# Nanobody substitutions against an anti-sigma factor antagonist

The target is the anti-sigma factor antagonist of a Pseudonocardiales bacterium.

Target sequence: MVAEGAPGLPIHPGSSAEPLNYVDNGLLSVDVHQMAQGVLAIYIAGELDMLTGPPLQDRLEELLATRPGRVIIDLSGVSFMGSTGLSVLICARQNAIATGTTLQLSGTSGRAVTVPLEVTGLNQLFEILPTPPTIGCEHR

Starting nanobody, numbered sequentially: EVQLQASGGGLVQAGGSLRLSCAASRSIDSIPFRGWYRQAPGKQRELVASIIMDGITIYPDSVKGRFAISRDNAENTVYLQMNSLKPEDTAVYYCNTFDDSGDVFWGQGTQVTVSS

In silico complex, binder last:
């Protein structure tokens, strides 16, 4: 018998074989990984501007609405960040405060991200991790 | 090209107040970020206030509670209200903006000198 039982229990952390969710409008990709219970790593790659920013913001709001304990946004794949991208990060921070979520950034050493964060002072509002979270961690 | 001009600096006694203005040379529609920095002699330029999206503000601890940033989009102007000034606030104050082109625009500075 092929069971049509509900899938639906949370995926155990540490799997990175497939992205959980992504946004793809040709310029930005979003890969979501559950690293542990209540810990999400969100990898952003591509251009973060007025076209890609709004759908990313909506996606981050959806993820934060699940009230995770901790979210890490990795920006190492970001090739361009305009001022709309800064607004997306700030909105994510405000939403994380509202949900009781610890929000952290990683992958901020590339020039496309470093310059906007330093010029605006946003690096002072975020906890920035020195290294990206490890994808494909093999533990329970 | 957008030009920014900071003004309103001057000499003030400790405990006094000043209001700085940063006017843009033309309308900068939809720019969500405006900022104020300062640079004292021999020191690196440091952020003193940012305003993002009409309401989100950033202040370092050294000025929090004393400085307030605000913007008037109809005048293309951002203000920095500086209260309870201290000698260590003495610096050249600069404004900047960052837009969706990825470019940073800096204004010429205005000197603020706080005497004890």
């Amino acid at each position: 018998m092929v069971a049509e039982g509900a899938p639906g229990l949370p995926i155990h952390p540490g799997s990175s074989a497939e992205p959980l969710n992504y946004v793809d409008n040709g310029l930005l990709s979003v890969d979501v990984h559950q690293m542990a219970q209540g810990v999400l790593a969100i990898y952003i790659a591509g251009e973060l501007d007025m076209l890609t920013g709004p759908p990313l913001q909506d996606r981050l709001e959806e993820l934060l609405a699940t009230r995770p304990g901790r979210v890490i946004i990795d920006l190492s794949g970001v090739s361009f960040m305009g001022s709309t991208g800064l607004s997306v990060l700030i909105c994510a921070r405000q939403n994380a405060i509202a949900t009781g979520t610890t929000l952290q950034l990683s992958g901020t050493s590339g020039r496309a991200v470093t310059v906007p964060l330093e010029v605006t002072g946003l690096n002072q509002l975020f906890e920035i991790l020195p290294t990206p979270p490890t994808i494909g961690c093999e533990h329970r | 090209e957008v030009q920014l001009q900071a003004s309103g600096g001057g000499l003030v006694q400790a405990g006094g107040s000043l209001r700085l203005s940063c006017a843009a040379s033309r309308s900068i529609d939809s720019i969500p970020f405006r900022g104020w920095y300062r640079q004292a002699p021999g020191k690196q330029r440091e952020l003193v206030a940012s305003i993002i999206m009409d309401g989100i503000t950033i202040y370092p601890d050294s000025v929090k509670g004393r400085f307030a940033i605000s913007r008037d989009n109809a005048e293309n102007t951002v203000y920095l209200q500086m209260n309870s000034l201290k000698p260590e606030d003495t610096a050249v104050y600069y404004c900047n903006t960052f837009d969706d082109s990825g470019d940073v625009f800096w204004g010429q500075g205005t000197q603020v000198t706080v005497s004890s």

All structures and binding effects here come from computation, not from experiment.

## Step 1: Ile52 to Leu, Phe98 to Leu

Predicted binding is weaker than for the starting design, which remains the template. In CDR2, Leu52 keeps the target's Ile90 but loses Leu122. In CDR3, Phe98 covers target Gly82, Ser83, Leu86 and Pro116, whereas Leu98 retains only Pro116. The broad ring probably suits this patch better, though neither substitution is tested alone.

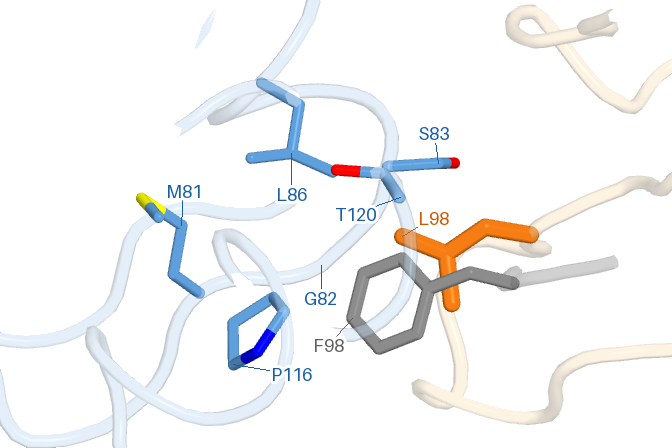
Phe98 to Leu, with the old side chain gray, the new one orange, and target residues including Leu86 and Pro116 blue. These views use one predicted model apiece and draw its polar contacts as dashes; some don't hold up in repeat predictions, and the text doesn't count them.

## Step 2: Ile31 to Asp, Ile52 to Val

The predicted effect is positive, and the pair enters the template. In CDR1, Ile31 has no steady contact, and Asp31 only grazes target Ser83. Val52 keeps target Ile90 and gives up Leu122, while the binder's Phe33 gains Leu86, Ile90 and Leu122. The smaller valine may leave the ring room to settle on this hydrophobic surface.

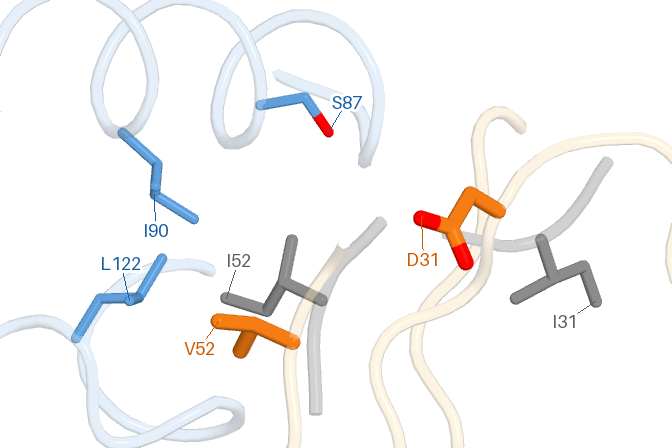
Ile52 to Val and Ile31 to Asp, with target Ser87, Ile90 and Leu122.

## Step 3: Ile58 to Val, Asp100 to Glu

This variant ranks lower and is dropped. Shortening residue 58, in CDR2, trades target Leu122 and Gln124 for Gln94 while keeping Leu125. In CDR3, Glu100 preserves the aspartate's hydrogen bonds to target Met50, Ser83 and Thr84. The binder's Phe33 loses target Leu86, but with gains elsewhere, the contacts offer no clear explanation.

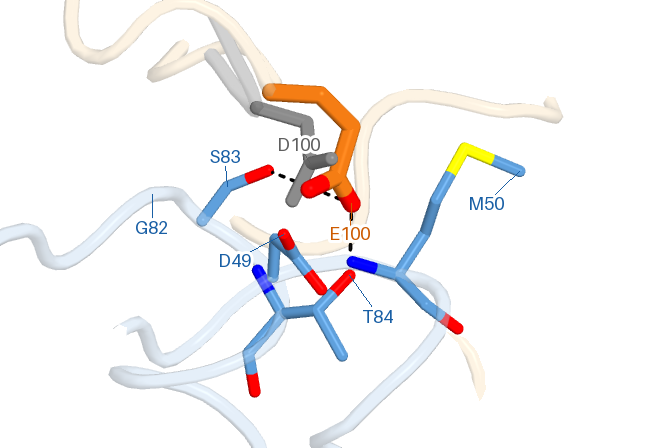
Asp100 to Glu, with target Met50, Ser83 and Thr84.

## Step 4: Ser30 to Ile

The variant is expected to be a stronger binder and becomes the template. Ser30, in CDR1, brushes target Ser83, and Ile30 has no steady contact at all. The interface does not explain the gain, which might come from loop shape.

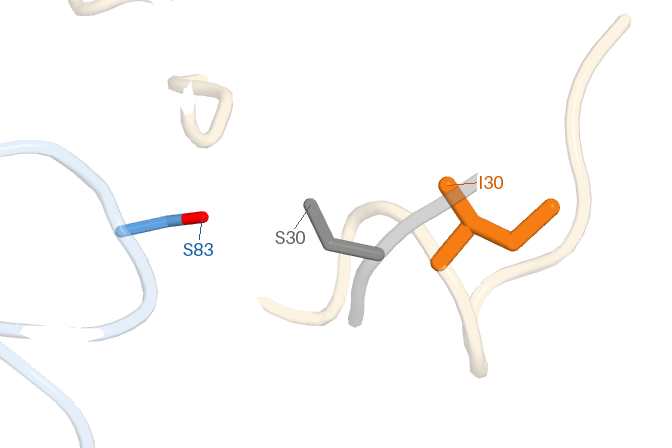
Ser30 to Ile, with target Ser83.

## Step 5: Phe33 to Leu, Asp100 to Asn, Val104 to Phe

Predicted binding is much weaker, so the template stands. Leu33 exchanges target Ser83 for Leu122, and Phe104, in CDR3, adds Thr120 to its Val119 contact. Asn100 loses the hydrogen bond to the target's Met50 backbone, which may need a charged carboxylate. The binder's Met53 also leaves target Ser87 and Ile90, and no single cause can be picked out.

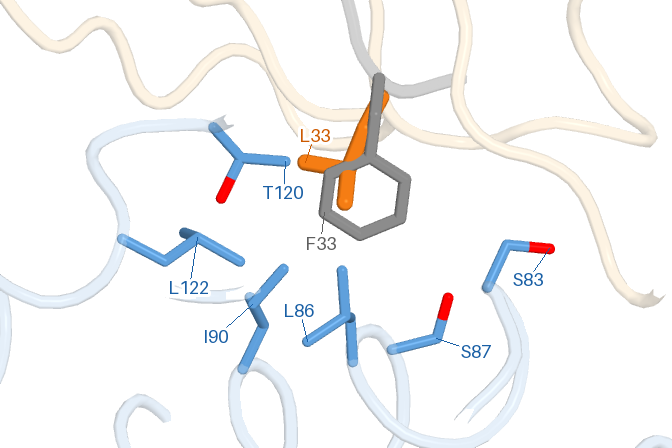
Phe33 to Leu, with target Leu86, Ile90, Thr120 and Leu122.

## Step 6: Ile58 to Ala

The predicted effect is about neutral, and the template keeps Ile58. Isoleucine lies against target Gly121, Leu122, Gln124 and Leu125, while alanine meets only Ile90. New framework contacts may compensate: the binder's Tyr37 engages target Thr120, and its Leu47 meets Gly121.

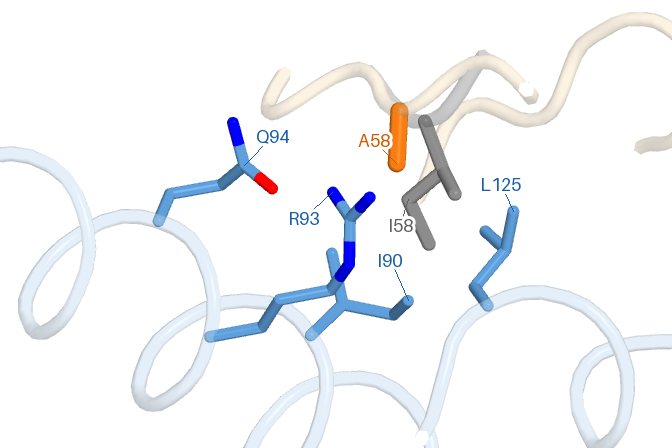
Ile58 to Ala, with target Ile90 and Leu125 and the old binder overlaid on the new pose.

## Step 7: Ile56 to Leu, Ile58 to Ala

Together these are predicted to destabilize the complex, and neither is kept. Residue 56, in CDR2, moves from target Gln94 and Leu125 to Ile90, Cys91 and Gln94. Ala58 only skims the surface, so neither position holds target Leu125 firmly. Since Ala58 alone is neutral, suspicion falls on Leu56 or the combination.

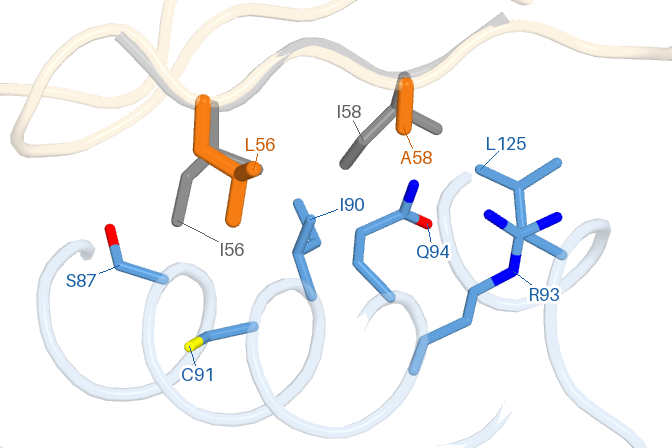
Ile58 to Ala and Ile56 to Leu, with target Ile90, Cys91, Gln94 and Leu125 and the old binder overlaid on the new pose.

## Step 8: Ile56 to Leu

Alone, this substitution also ranks lower than the template and is set aside. Leu56 gives up target Gln94 and Leu125 for Cys91, and the binder's Met53 loses target Ser87 and Ile90. In this setting, moving the side chain's branch point seems to loosen CDR2 against the helix.

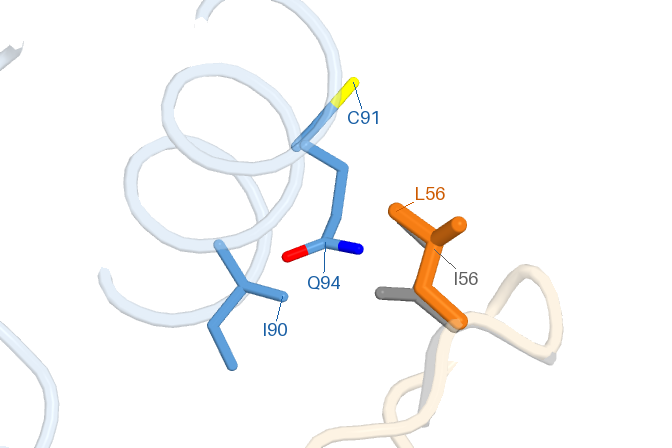
Ile56 to Leu, with target Ile90, Cys91 and Gln94 and the old binder overlaid on the new pose.

## Step 9: Phe33 to Tyr, Phe98 to Trp, Ser101 to Thr

The predicted effect is strongly negative, leaving the template unchanged. Tyr33 keeps target Thr120 but loses Ser83, Leu86 and Ile90, and Trp98 loses Val119 and Thr120. Thr101, like the serine, only grazes target Phe80. Both phenylalanines reach the same largely nonpolar patch, which may not accommodate larger, more polar rings.

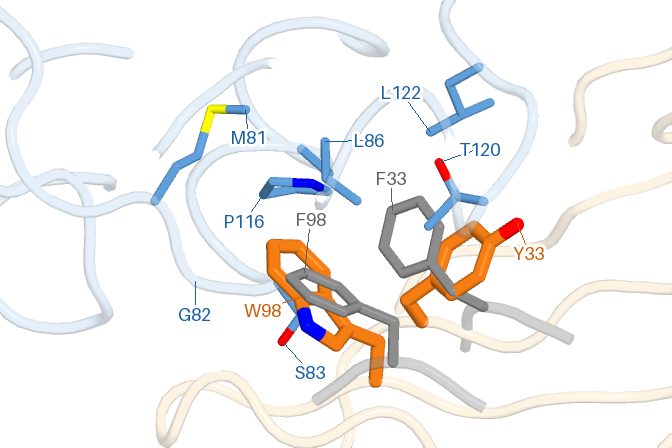
Phe98 to Trp and Phe33 to Tyr, with target Ser83, Leu86, Pro116 and Thr120.

## Step 10: Ser50 to Tyr, Ile56 to Gln, Ser101 to Phe

This design is expected to be a much weaker binder and is discarded. In CDR2, Ser50 hydrogen-bonds to the target's Thr120 backbone, whereas Tyr50 instead rests on Ile90, Leu122 and Leu125. Polar Gln56 has only faint contact with target Cys91 and Gln94, and Phe101 still just brushes Phe80. The added bulk apparently cannot offset the lost bond and looser packing at 56.

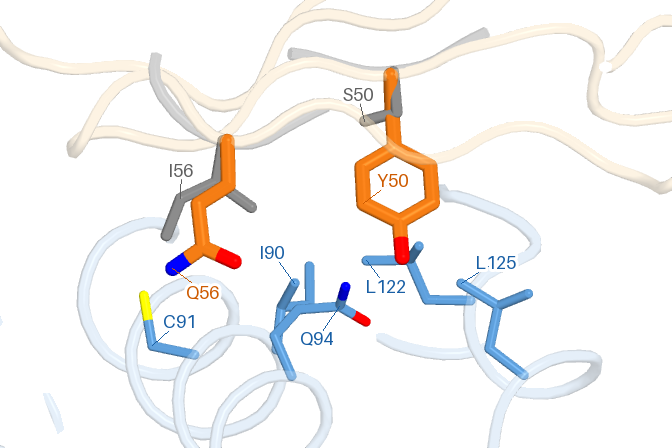
Ser50 to Tyr and Ile56 to Gln, with target Ile90, Gln94, Leu122 and Leu125 and the old binder overlaid on the new pose.

## Step 11: Phe33 to Trp, Gly102 to Pro

The pair ranks far lower, and the template holds. Trp33 gains target Leu122 and a hydrogen bond to the Thr120 backbone but leaves Ser83, Leu86 and Ile90. Pro102 loses the glycine's light contact with target Phe80 and Gly82. The backbone bond from binder Asp99 to target Ser83 also disappears, perhaps because rigid proline distorts CDR3.

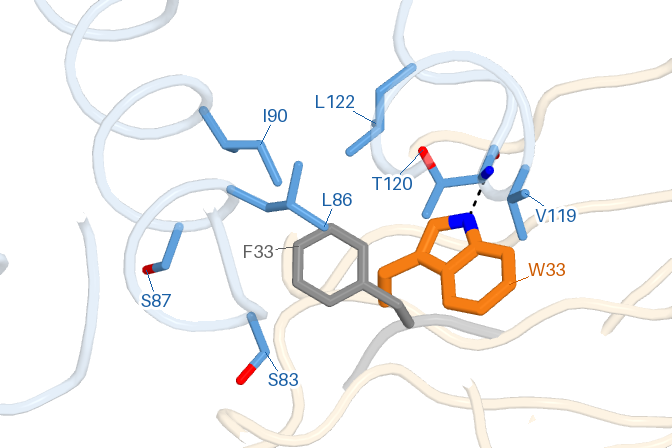
Phe33 to Trp, with target Leu86, Ile90, Thr120 and Leu122.

## Step 12: Pro32 to Ala, Ile56 to Leu, Asp99 to Thr

These substitutions are predicted to stabilize the complex, and all join the template. Ala32 lightly touches target Ser83, where proline has no steady contact, and Thr99 keeps the backbone bond to that serine. Leu56 trades target Leu125 for Ile90 and Cys91, retaining Gln94. The binder's Asp31 and Tyr37 gain hydrogen bonds to target Ser83 and Thr120 respectively, although its Phe33 loses some packing.

Leu56 is unfavorable alone, so the gain probably depends on its companions. Removing proline may free CDR1 to approach the target.

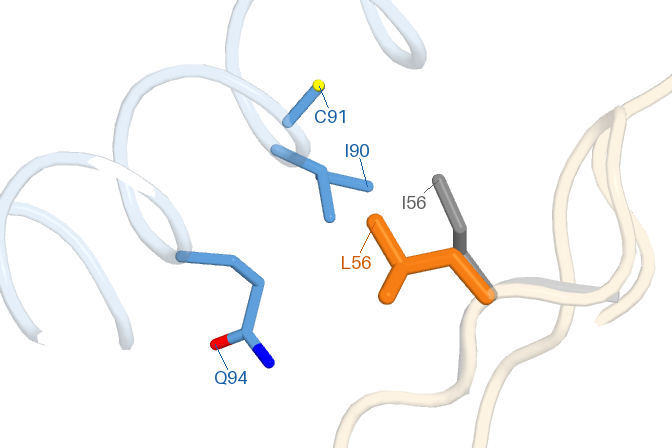
Ile56 to Leu, with target Ile90, Cys91 and Gln94 and the old binder overlaid on the new pose.

## Step 13: Asp100 to His

Predicted binding is weaker, so Asp100 stays. The aspartate hydrogen-bonds to the backbone of target Met50, Ser83 and Thr84, and to the Thr84 side chain. His100 keeps only Met50 packing and its own backbone's bond to Ser83. Target Ser83 and Thr84 begin a helix, where exposed backbone NH groups typically favor a carboxylate, which likely explains the loss.

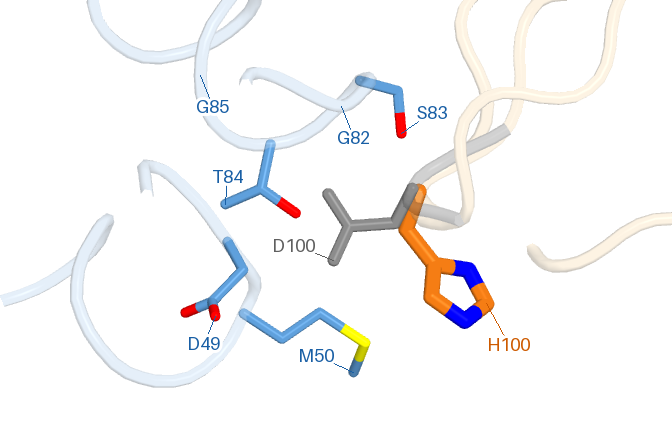
Asp100 to His, with target Asp49, Met50, Ser83 and Thr84.

## Step 14: Asp29 to Ser, Phe33 to Leu, Met53 to Gly

The set is predicted to destabilize the complex greatly and is not kept. Residue 29 has no steady contact in either form. Leu33 keeps target Thr120 but swaps Leu122 for Ser83, Leu86 and Pro116. Gly53 replaces the methionine's slight contact with target Thr84 and Ser87 with a backbone bond to Ser83. The pose shifts, separating binder Tyr37 and Val52 from their packing on target Thr120 and Ile90, which may outweigh the new contacts.

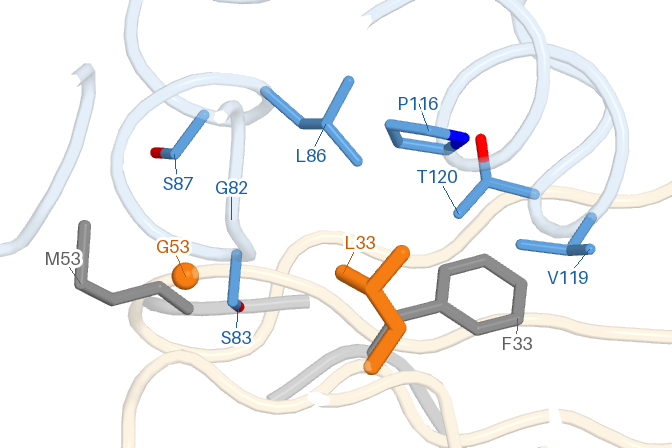
Phe33 to Leu and Met53 to Gly, with target Ser83, Leu86, Ser87 and Thr120 and the old binder overlaid on the new pose.

## Step 15: Phe33 to Met, Leu56 to Ile, Val104 to Pro

The predicted effect is negative, and the template is retained. Met33 keeps target Thr120 and exchanges Leu122 for Ser83, Leu86 and Ser87, while Pro104 still meets Val119. Ile56 only skims the helix that Leu56 packs against. The bonds from binder Asp31 to target Ser83 and from binder Tyr37 to target Thr120 vanish, plausibly undoing the gain of step 12.

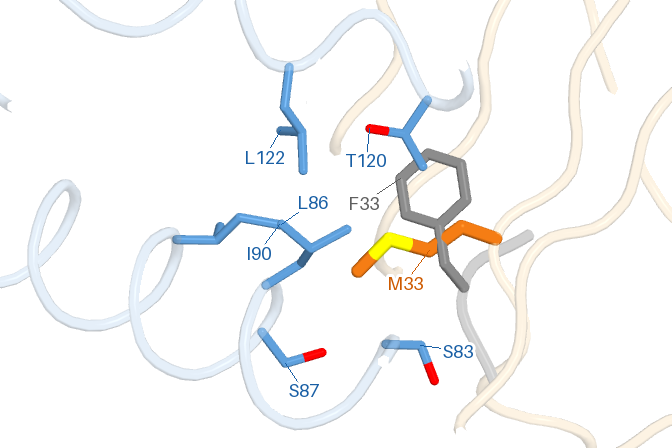
Phe33 to Met, with target Ser83, Leu86, Ser87 and Thr120.

## What the target wants from a binder

The best design is that of step 12, which ranks far higher than the start and has a confidently predicted interface. It carries Ile30, Asp31, Ala32, Val52, Leu56 and Thr99.

Final sequence: EVQLQASGGGLVQAGGSLRLSCAASRSIDIDAFRGWYRQAPGKQRELVASIVMDGLTIYPDSVKGRFAISRDNAENTVYLQMNSLKPEDTAVYYCNTFTDSGDVFWGQGTQVTVSS

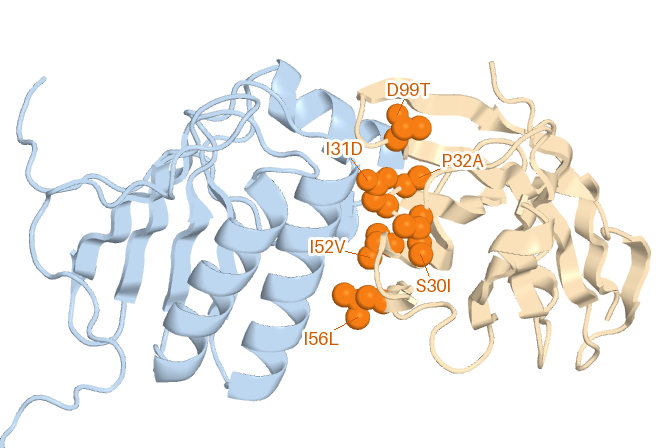
The final complex, with the target pale blue, the binder pale orange and substituted side chains as orange spheres.

The predictions favor a polar anchor beside a hydrophobic patch. Binder Asp100 supplies a short carboxylate to target Met50, Ser83 and Thr84, while the backbones of binder residues 31 and 99 hold Ser83. Framework Tyr37 and CDR3 Asn96 hydrogen-bond to the backbone of target Thr120 and Val119.

Phenylalanine is favored at binder positions 33 and 98, covering target Leu86, Pro116, Thr120 and Leu122. Aliphatic side chains at binder positions 52, 56 and 58 suit the surface around target Ile90, though 58 can tolerate alanine and Leu56 is favored only in context.

The predictions argue against histidine at binder position 100. With less certainty, since these substitutions come in groups, they also disfavor replacing either phenylalanine, bulk at 50, glycine at 53, glutamine at 56 and proline in CDR3.